# Substitutions in a minibinder directed at TsaE

The target was the tRNA threonylcarbamoyladenosine biosynthesis protein TsaE from Planctomycetota.

Target sequence: MGNESLEITSRSVEQTIELGRKLGQALQGGEIIALVGQLGTGKTHLIKGLAMGLGINSSEAVTSPTFTLSNEYQGRLPLCHIDAYRLDHAKQLEALGFDEMCTPPTIVVVEWADRVQTLIEPYHPIWIYLEHRGLDERQIRMENLSPEAKKHLT

Starting minibinder sequence: SETRRKKKRLIRLIKRVLRYIERGKITDYWLYRSLIPLIVMLKELEEIDPESFRPLYRLVADVKERFESGEADQSTVYRVLAAVKRSLEKI

Computed backbone of the complex, before any changes:
């Protein structure tokens, strides 16, 4: 049910946001989205698009909650945005109640997810890898998509 | 204790999933996703107290596999989860 892969080249911030919007439109509830990429690869832009696809008011700034760990938003599904940048160990996120954050139908988005991989991997997250490919180009690779989400994105 | 706190949370999550199935508003994909945190929590409990929790872990893991393959439907998942909840309440 969730083992499809997709690789896309984005050539602008706008394309990265639109990719996020399409993904957000395809979410059914309870998905965990794990973002991996260096600073400036478009993780926050992808999340902004994802929030738009969930119907979250785009006039509100969606910013990485680096110091607060998480922010919550309400669209057609609840969204919990977690930034693991400052975490050294997956057990830190576990101790903060990650299992409670993952209560369906909440969509959970984790930035810097490789830092907490051992905790979140058993939850079968959708992994999204973002890499620089030039000035405005980004290579975006997604794993563990549902067939329906992959069809929607293509 | 930590075990009892995790058990109470697991029971609450199972009750929530059962309620959603009863309402008939869920997709198969949503139910599949909802089983994953239950299995994670049961695996953690099994590691602490295998005698009490291994049979329950196996029941939920088995029904998830059968649901994913199409051998089980939402009503089968409901019956298994209800039985697991009753067993958890006795521990």
């Amino acid at each position: 049910m969730g083992n499809e892969s997709l690789e896309i080249t984005s050539r602008s911030v706008e394309q990265t946001i639109e990719l996020g919007r399409k993904l957000g439109q395809a979410l059914q509830g309870g998905e965990i989205i794990a973002l991996v990429g260096q600073l400036g690869t478009g993780k926050t832009h992808l999340i902004k698009g994802l929030a738009m696809g969930l119907g979250i008011n785009s006039s509100e700034a969606v910013t990485s909650p680096t110091f607060t760990l998480s922010n919550e938003y309400q669209g057609r599904l609840p969204l919990c945005h977690i930034d693991a940048y400052r975490l050294d160990h997956a057990k830190q996120l576990e101790a903060l109640g990650f299992d409670e954050m993952c209560t369906p139908p909440t969509i959970v988005v984790v930035e810097w997810a490789d830092r907490v991989q051992t905790l979140i991997e058993p939850y079968h997250p959708i992994w999204i890898y973002l890499e620089h490919r030039g000035l405005d180009e980004r290579q975006i690779r997604m794993e563990n998509l549902s067939p329906e989400a992959k069809k929607h994105l293509t | 204790s930590e075990t009892r706190r995790k058990k109470k949370r697991l029971i609450r999550l199972i009750k929530r999933v059962l309620r959603y199935i009863e309402r008939g508003k869920i997709t198969d994909y949503w139910l599949y996703r909802s089983l994953i945190p239950l299995i994670v929590m049961l695996k953690e409990l099994e590691e602490i107290d295998p005698e009490s929790f291994r049979p329950l872990y196996r029941l939920v893991a088995d029904v998830k596999e059968r649901f994913e393959s199409g051998e089980a439907d939402q009503s089968t998942v409901y019956r298994v989860l209800a039985a697991v909840k009753r067993s958890l309440e006795k521990i």

All structures and changes in binding were computed, not measured.

## Round 1: Y29E

Glutamate replaced Tyr29, a residue in helix 2 of the binder that lay against the target's Met1, Gln28, Glu31 and Ser146. The variant was a far poorer predicted binder and could not be placed reliably on the target. The substitution probably removed a broad packing surface while bringing negative charge near target Glu31. The starting design remained the template.

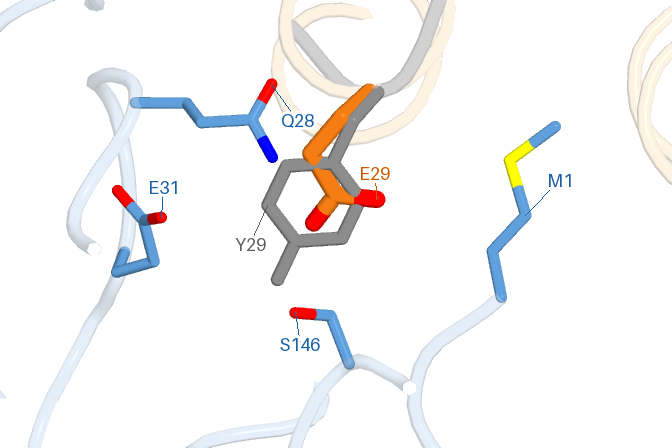
Y29E overlaid on the template's pose, with the old side chain gray, the new one orange, and target Met1, Gln28, Glu31 and Ser146 blue. These views use one predicted model apiece and draw its polar contacts as dashes; the description keeps to bonds found in a majority of the models.

## Round 2: S34I

Binder Ser34, in helix 2, rested against target Pro104 and was changed to isoleucine. This gave a much poorer predicted binder than the template, with no dependable binding geometry. The space beside the proline may have been too tight for a larger, β-branched side chain.

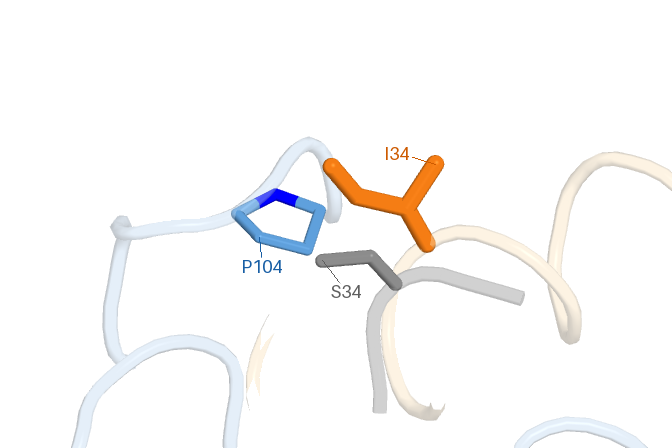
S34I beside target Pro104.

## Round 3: Y29G

Glycine took the place of binder Tyr29, removing the side chain that met target Met1, Gln28, Glu31 and Ser146. The result was a far poorer predicted binder of uncertain orientation. Since no charge was added, losing the ring was a likely cause, although glycine can also destabilize a helix.

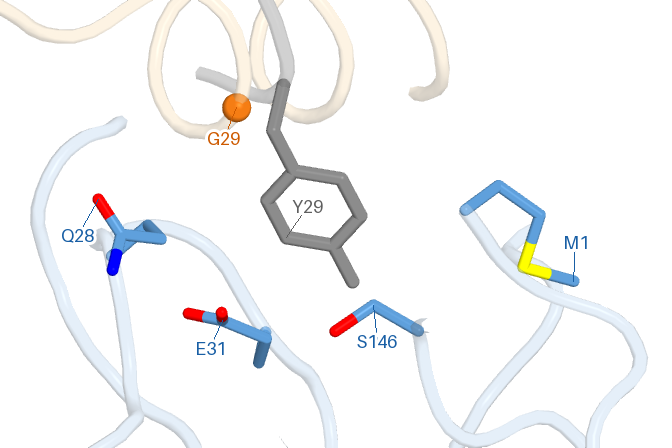
Y29G with target Met1, Gln28, Glu31 and Ser146.

## Round 4: R9E + I36L

Binder Arg9, in helix 1, formed a salt bridge with target Asp99, hydrogen-bonded to its backbone and to Thr103, and touched Glu100. Binder Ile36, in helix 2, contacted target Tyr123. Changing them to glutamate and leucine produced a much poorer predicted binder with no trustworthy placement. Charge reversal beside two acidic residues was a plausible cause, but the leucine's effect could not be separated.

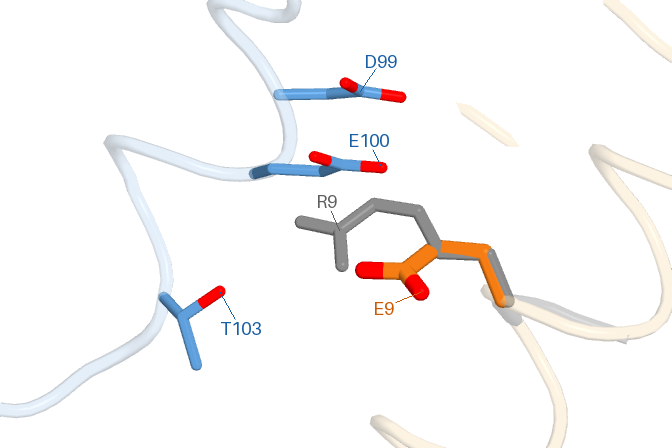
R9E superposed on the template's pose, near target Asp99, Glu100 and Thr103.

## Round 5: R16W + T27N

Tryptophan replaced binder Arg16 in helix 1, which touched target Thr103 and hydrogen-bonded to the Pro104 backbone. Asparagine replaced binder Thr27, a loop residue hydrogen-bonded to target Gln28. Together they made a far poorer predicted binder, whose contacts could not be assigned. Either lost hydrogen bonding or the indole's bulk might have been responsible.

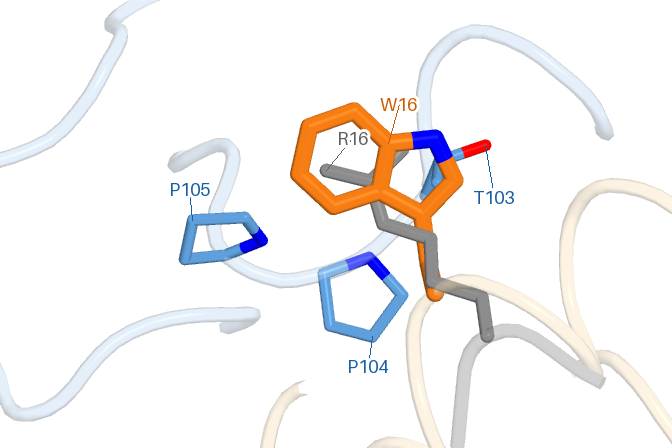
R16W alongside target Thr103, Pro104 and Pro105.

## Round 6: Y29R

Binder Tyr29, seated among target Met1, Gln28, Glu31 and Ser146, was exchanged for arginine. A much poorer predicted binder resulted, without a settled position on the target. Arginine could in principle have paired with target Glu31, so the site appeared to favor aromatic packing over complementary charge.

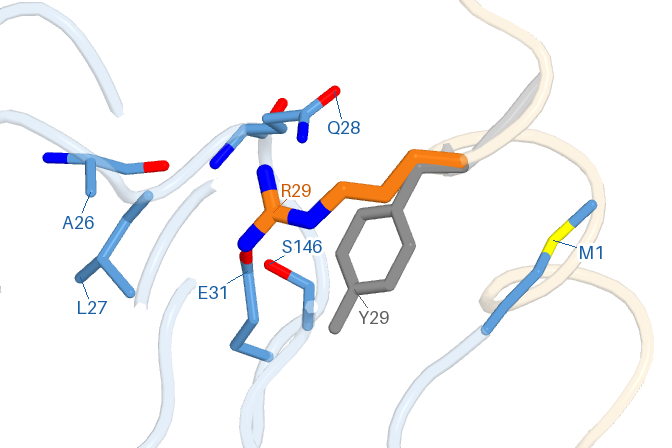
Y29R laid onto the template's pose, with target residues including Met1, Gln28, Glu31 and Ser146.

## Round 7: R33D

Aspartate was substituted for binder Arg33 in helix 2, which hydrogen-bonded to the backbone of target Tyr123 and His124. The variant was a far poorer predicted binder, and its arrangement was unresolved. A short carboxylate cannot donate hydrogen bonds to backbone carbonyls, and it may have been repelled by nearby target Glu31.

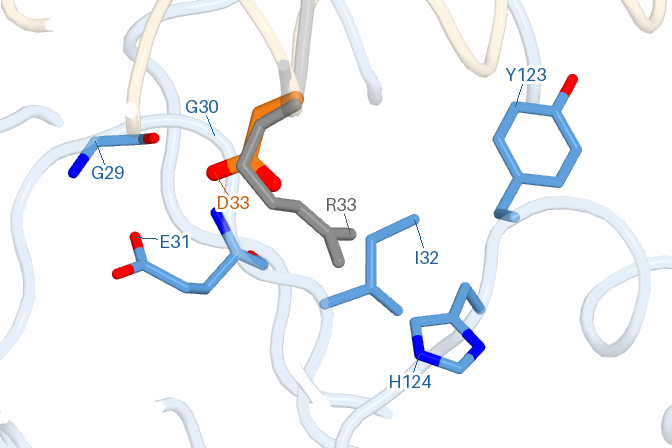
R33D overlaid on the template's pose, near target Gly30, Glu31, Tyr123 and His124.

## Round 8: R9E + R16I

Two arginines in binder helix 1 were replaced: Arg9, which engaged target Asp99, Glu100 and Thr103, and Arg16, which met target Thr103 and Pro104. This pair yielded a much poorer predicted binder with no reliable complex, leaving the starting design as the template. Reduced positive charge opposite an acidic surface may explain the decline, though neither substitution was tested alone.

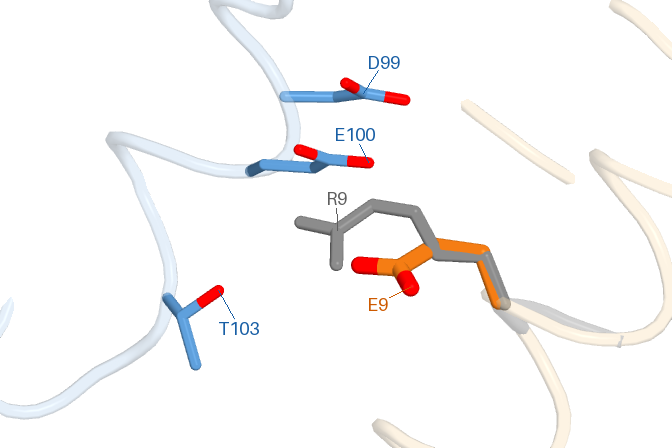
R9E placed on the template's pose, beside target Asp99, Glu100 and Thr103.

## Round 9: R33L

Binder Arg33, hydrogen-bonded to the target backbone at Tyr123 and His124, became leucine. The variant was about as good a predicted binder as the template, which was retained. Leu33 lay against target Glu31. Target Pro104 gained contact with binder Pro37 but lost it with Trp30 and Ser34. The arginine's hydrogen bonds thus seemed dispensable, perhaps offset by new packing, suggesting that aspartate had fared badly through its charge or poor packing.

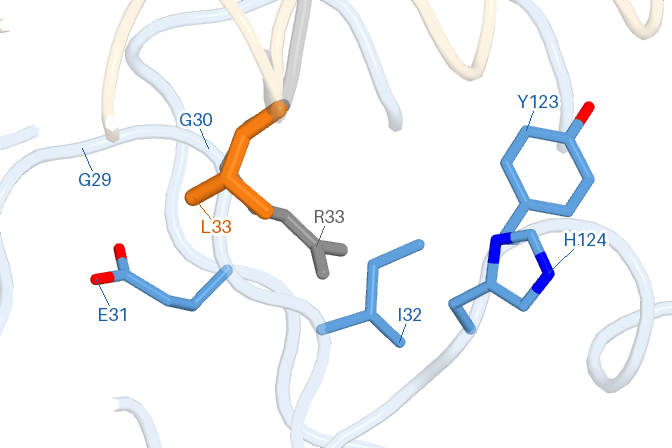
R33L among target Gly30, Glu31, Tyr123 and His124.

## Round 10: E44K

Lysine replaced binder Glu44, whose position in helix 2 put it close to the like charge of target Glu94. The variant was a far better predicted binder and became the template. Lys44 formed a salt bridge with that glutamate, probably turning repulsion into attraction. The gain came despite losses elsewhere, including the salt bridge between binder Arg9 and target Asp99.

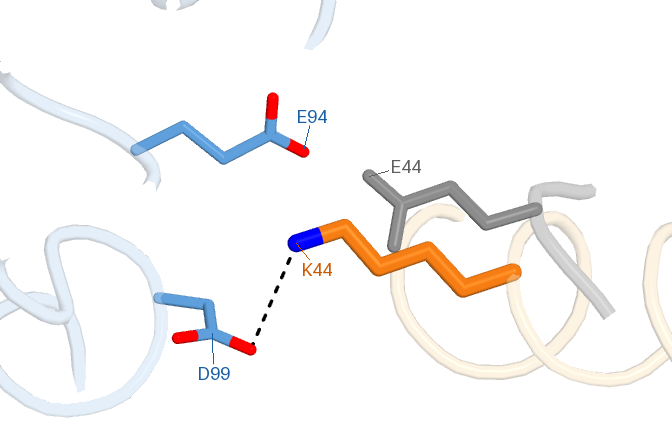
E44K with target Glu94 and Asp99.

## Round 11: M41R

Binder Met41, in helix 2, had no consistent contact with the target and was changed to arginine. This produced a much better predicted binder, which was carried forward as the template. Arg41 formed a salt bridge with target Glu100 and hydrogen bonds to Thr103 and the Asp99 backbone. Binder Arg9 gave up those same hydrogen bonds and paired with target Glu100. A polar side chain probably suited this acidic patch better than methionine had.

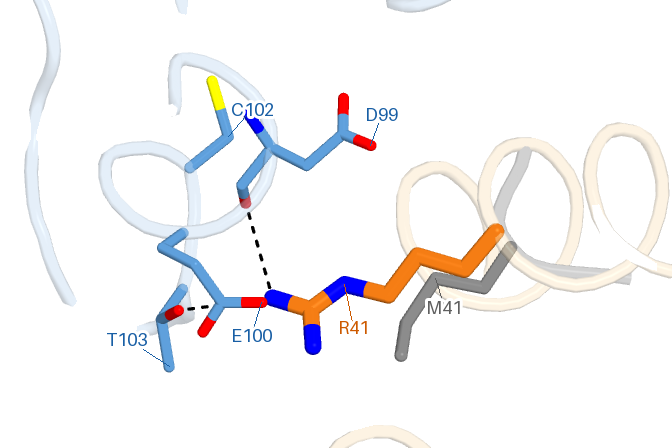
M41R near target Asp99, Glu100, Cys102 and Thr103.

## Round 12: W30F + S34A

In binder helix 2, Trp30, then touching target Gly29, became phenylalanine, and Ser34, against target Pro104, became alanine. The double variant was a better predicted binder and was adopted as the template. Phe30 reached target Pro104 and Pro105 as well as Gly29, Ala34 kept the serine's contact, and binder Arg33 settled against target Gly30 and Glu31. A smaller ring and a helix-favoring alanine may have fitted the proline surface more closely, but their separate contributions were unknown.

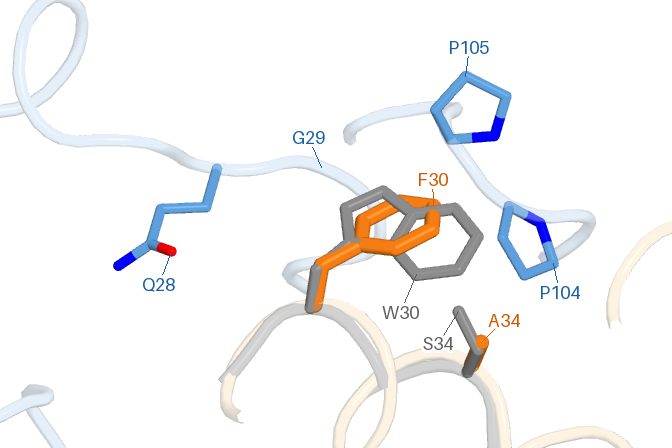
W30F + S34A with target Gln28, Gly29, Pro104 and Pro105.

## Round 13: Y20L + R41E

Leucine replaced binder Tyr20 in helix 1, which only grazed target Pro104 and Pro105. Glutamate replaced binder Arg41, the partner of target Asp99, Glu100 and Thr103. The outcome was a poorer predicted binder, and the template was kept. Leu20 made no lasting contact, while Glu41 lost the arginine's interactions and sat near target Asp99. Repulsion was a likely factor, although a cost from Y20L could not be excluded.

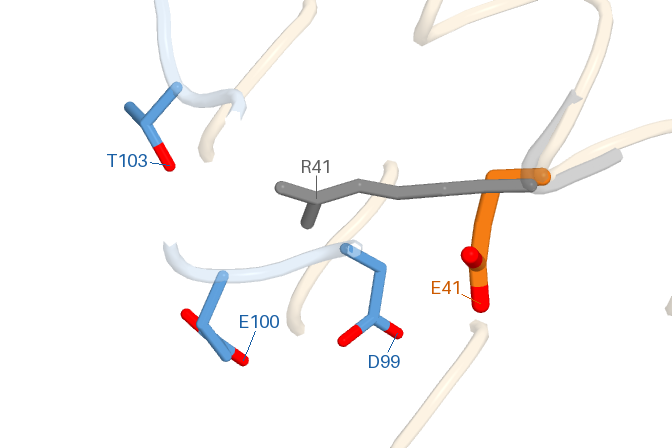
R41E beside target Asp99, Glu100 and Thr103.

## Round 14: R33Y

Tyrosine was introduced at binder Arg33, which now lay against target Gly30 and Glu31 and hydrogen-bonded to the backbone of Gly30, Tyr123 and His124. It made a far poorer predicted binder. Tyr33 preserved the packing but bonded only to target His124. Binder Phe30 lost contact with target Pro104, as did binder Phe67, in helix 3, with target Met1. Because leucine had been tolerated on an earlier template, the rigid ring's bulk seemed a likelier cause than lost hydrogen bonds alone.

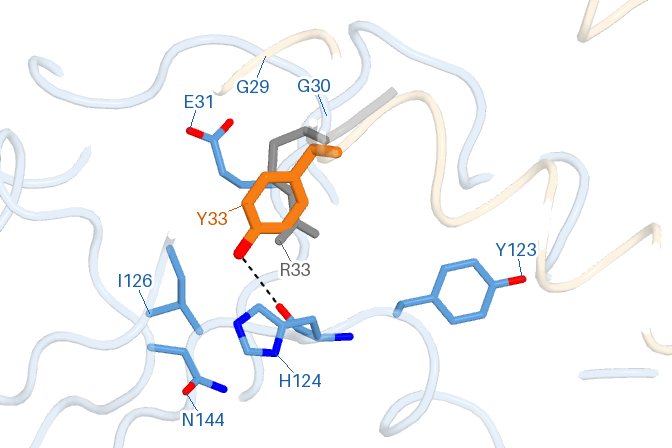
R33Y among target Gly30, Glu31, Tyr123 and His124.

## Round 15: R16E + Y29R

Binder Arg16, resting on target Thr103, became glutamate, while binder Tyr29, against target Met1, Gln28, Glu31 and Ser146, became arginine. Relative to the template, this was a much poorer predicted binder. Glu16 scarcely reached target Thr103 and Pro104. Arg29 hydrogen-bonded to the target's Met1 backbone and kept the tyrosine's neighbors except Glu31. Round 6 suggested that Y29R could account for the decline, leaving the role of R16E uncertain.

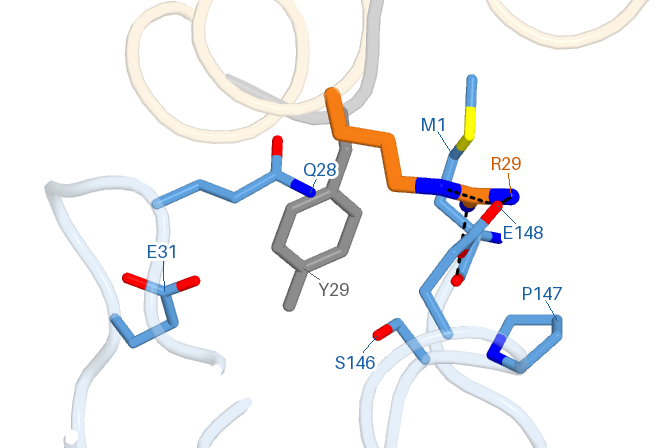
Y29R with target Met1, Gln28, Glu31 and Ser146.

## Round 16: P37V

Valine replaced binder Pro37, which touched target Pro104 from helix 2. The variant was a comparable predicted binder and was not adopted. Val37 contacted both Pro104 and Tyr123 of the target, but binder Ala34 parted from that proline, and binder Arg41 lost its salt bridge to target Glu100. These and other local shifts may have roughly cancelled.

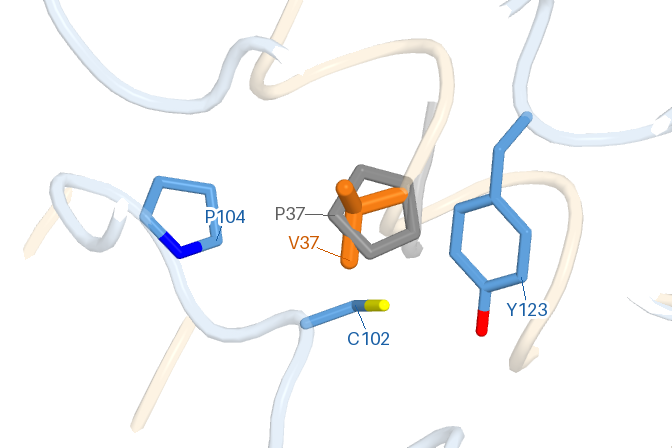
P37V near target Cys102, Pro104 and Tyr123.

## Round 17: R41Q

Binder Arg41, salt-bridged to target Glu100 and hydrogen-bonded to Asp99 and Thr103, was changed to glutamine. The result was neither a clearly better nor a poorer predicted binder, so the template stood. Gln41 merely brushed target Asp99, and the contacts did not explain why so little changed. The gain in round 11 may therefore have owed more to replacing methionine with a polar, non-acidic residue than to arginine's particular bonds.

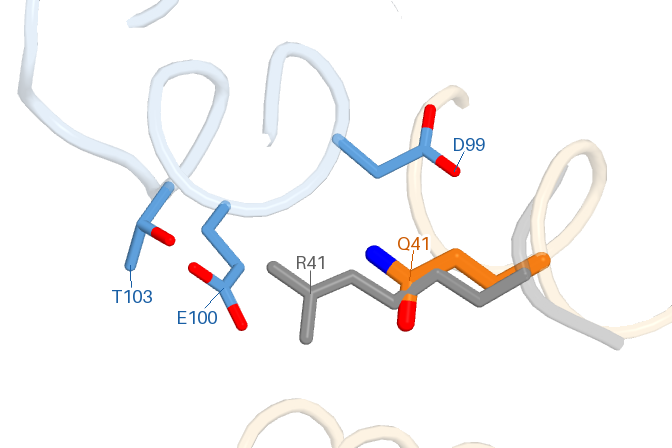
R41Q beside target Asp99, Glu100 and Thr103.

## The final design and the target's preferences

The best design came from round 12 and carried W30F + S34A + M41R + E44K. It was a far better predicted binder than the starting design, with a confidently modelled interface.

Final sequence: SETRRKKKRLIRLIKRVLRYIERGKITDYFLYRALIPLIVRLKKLEEIDPESFRPLYRLVADVKERFESGEADQSTVYRVLAAVKRSLEKI

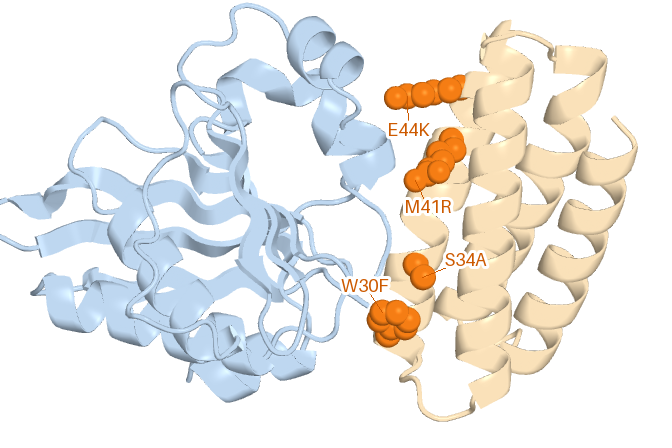
The final complex, with the target pale blue, the binder pale orange and side chains that differ from the start shown as orange spheres.

Binder helix 2 carried most of the modelled interface. The predictions favored tyrosine at position 29 over glutamate, glycine or arginine. Against the target's Pro104 and Pro105 loop, they favored phenylalanine at 30 together with alanine at 34, and disfavored the bulkier isoleucine at 34. Position 33 accepted arginine or leucine but not aspartate or tyrosine, while 37 accepted proline or valine. Binder Tyr32, Ile36 and Val40 supplied further packing, though none was tested individually.

Opposite target Glu94, Asp99 and Glu100, the predictions favored lysine at binder position 44 and a polar, non-acidic residue, arginine or glutamine, at 41. Keeping binder Arg9 and Arg16 also appeared preferable, on evidence from paired substitutions only. Overall, the predictions favored a binder that combined close aromatic packing on the target's loops with an absence of negative charge facing its acidic residues.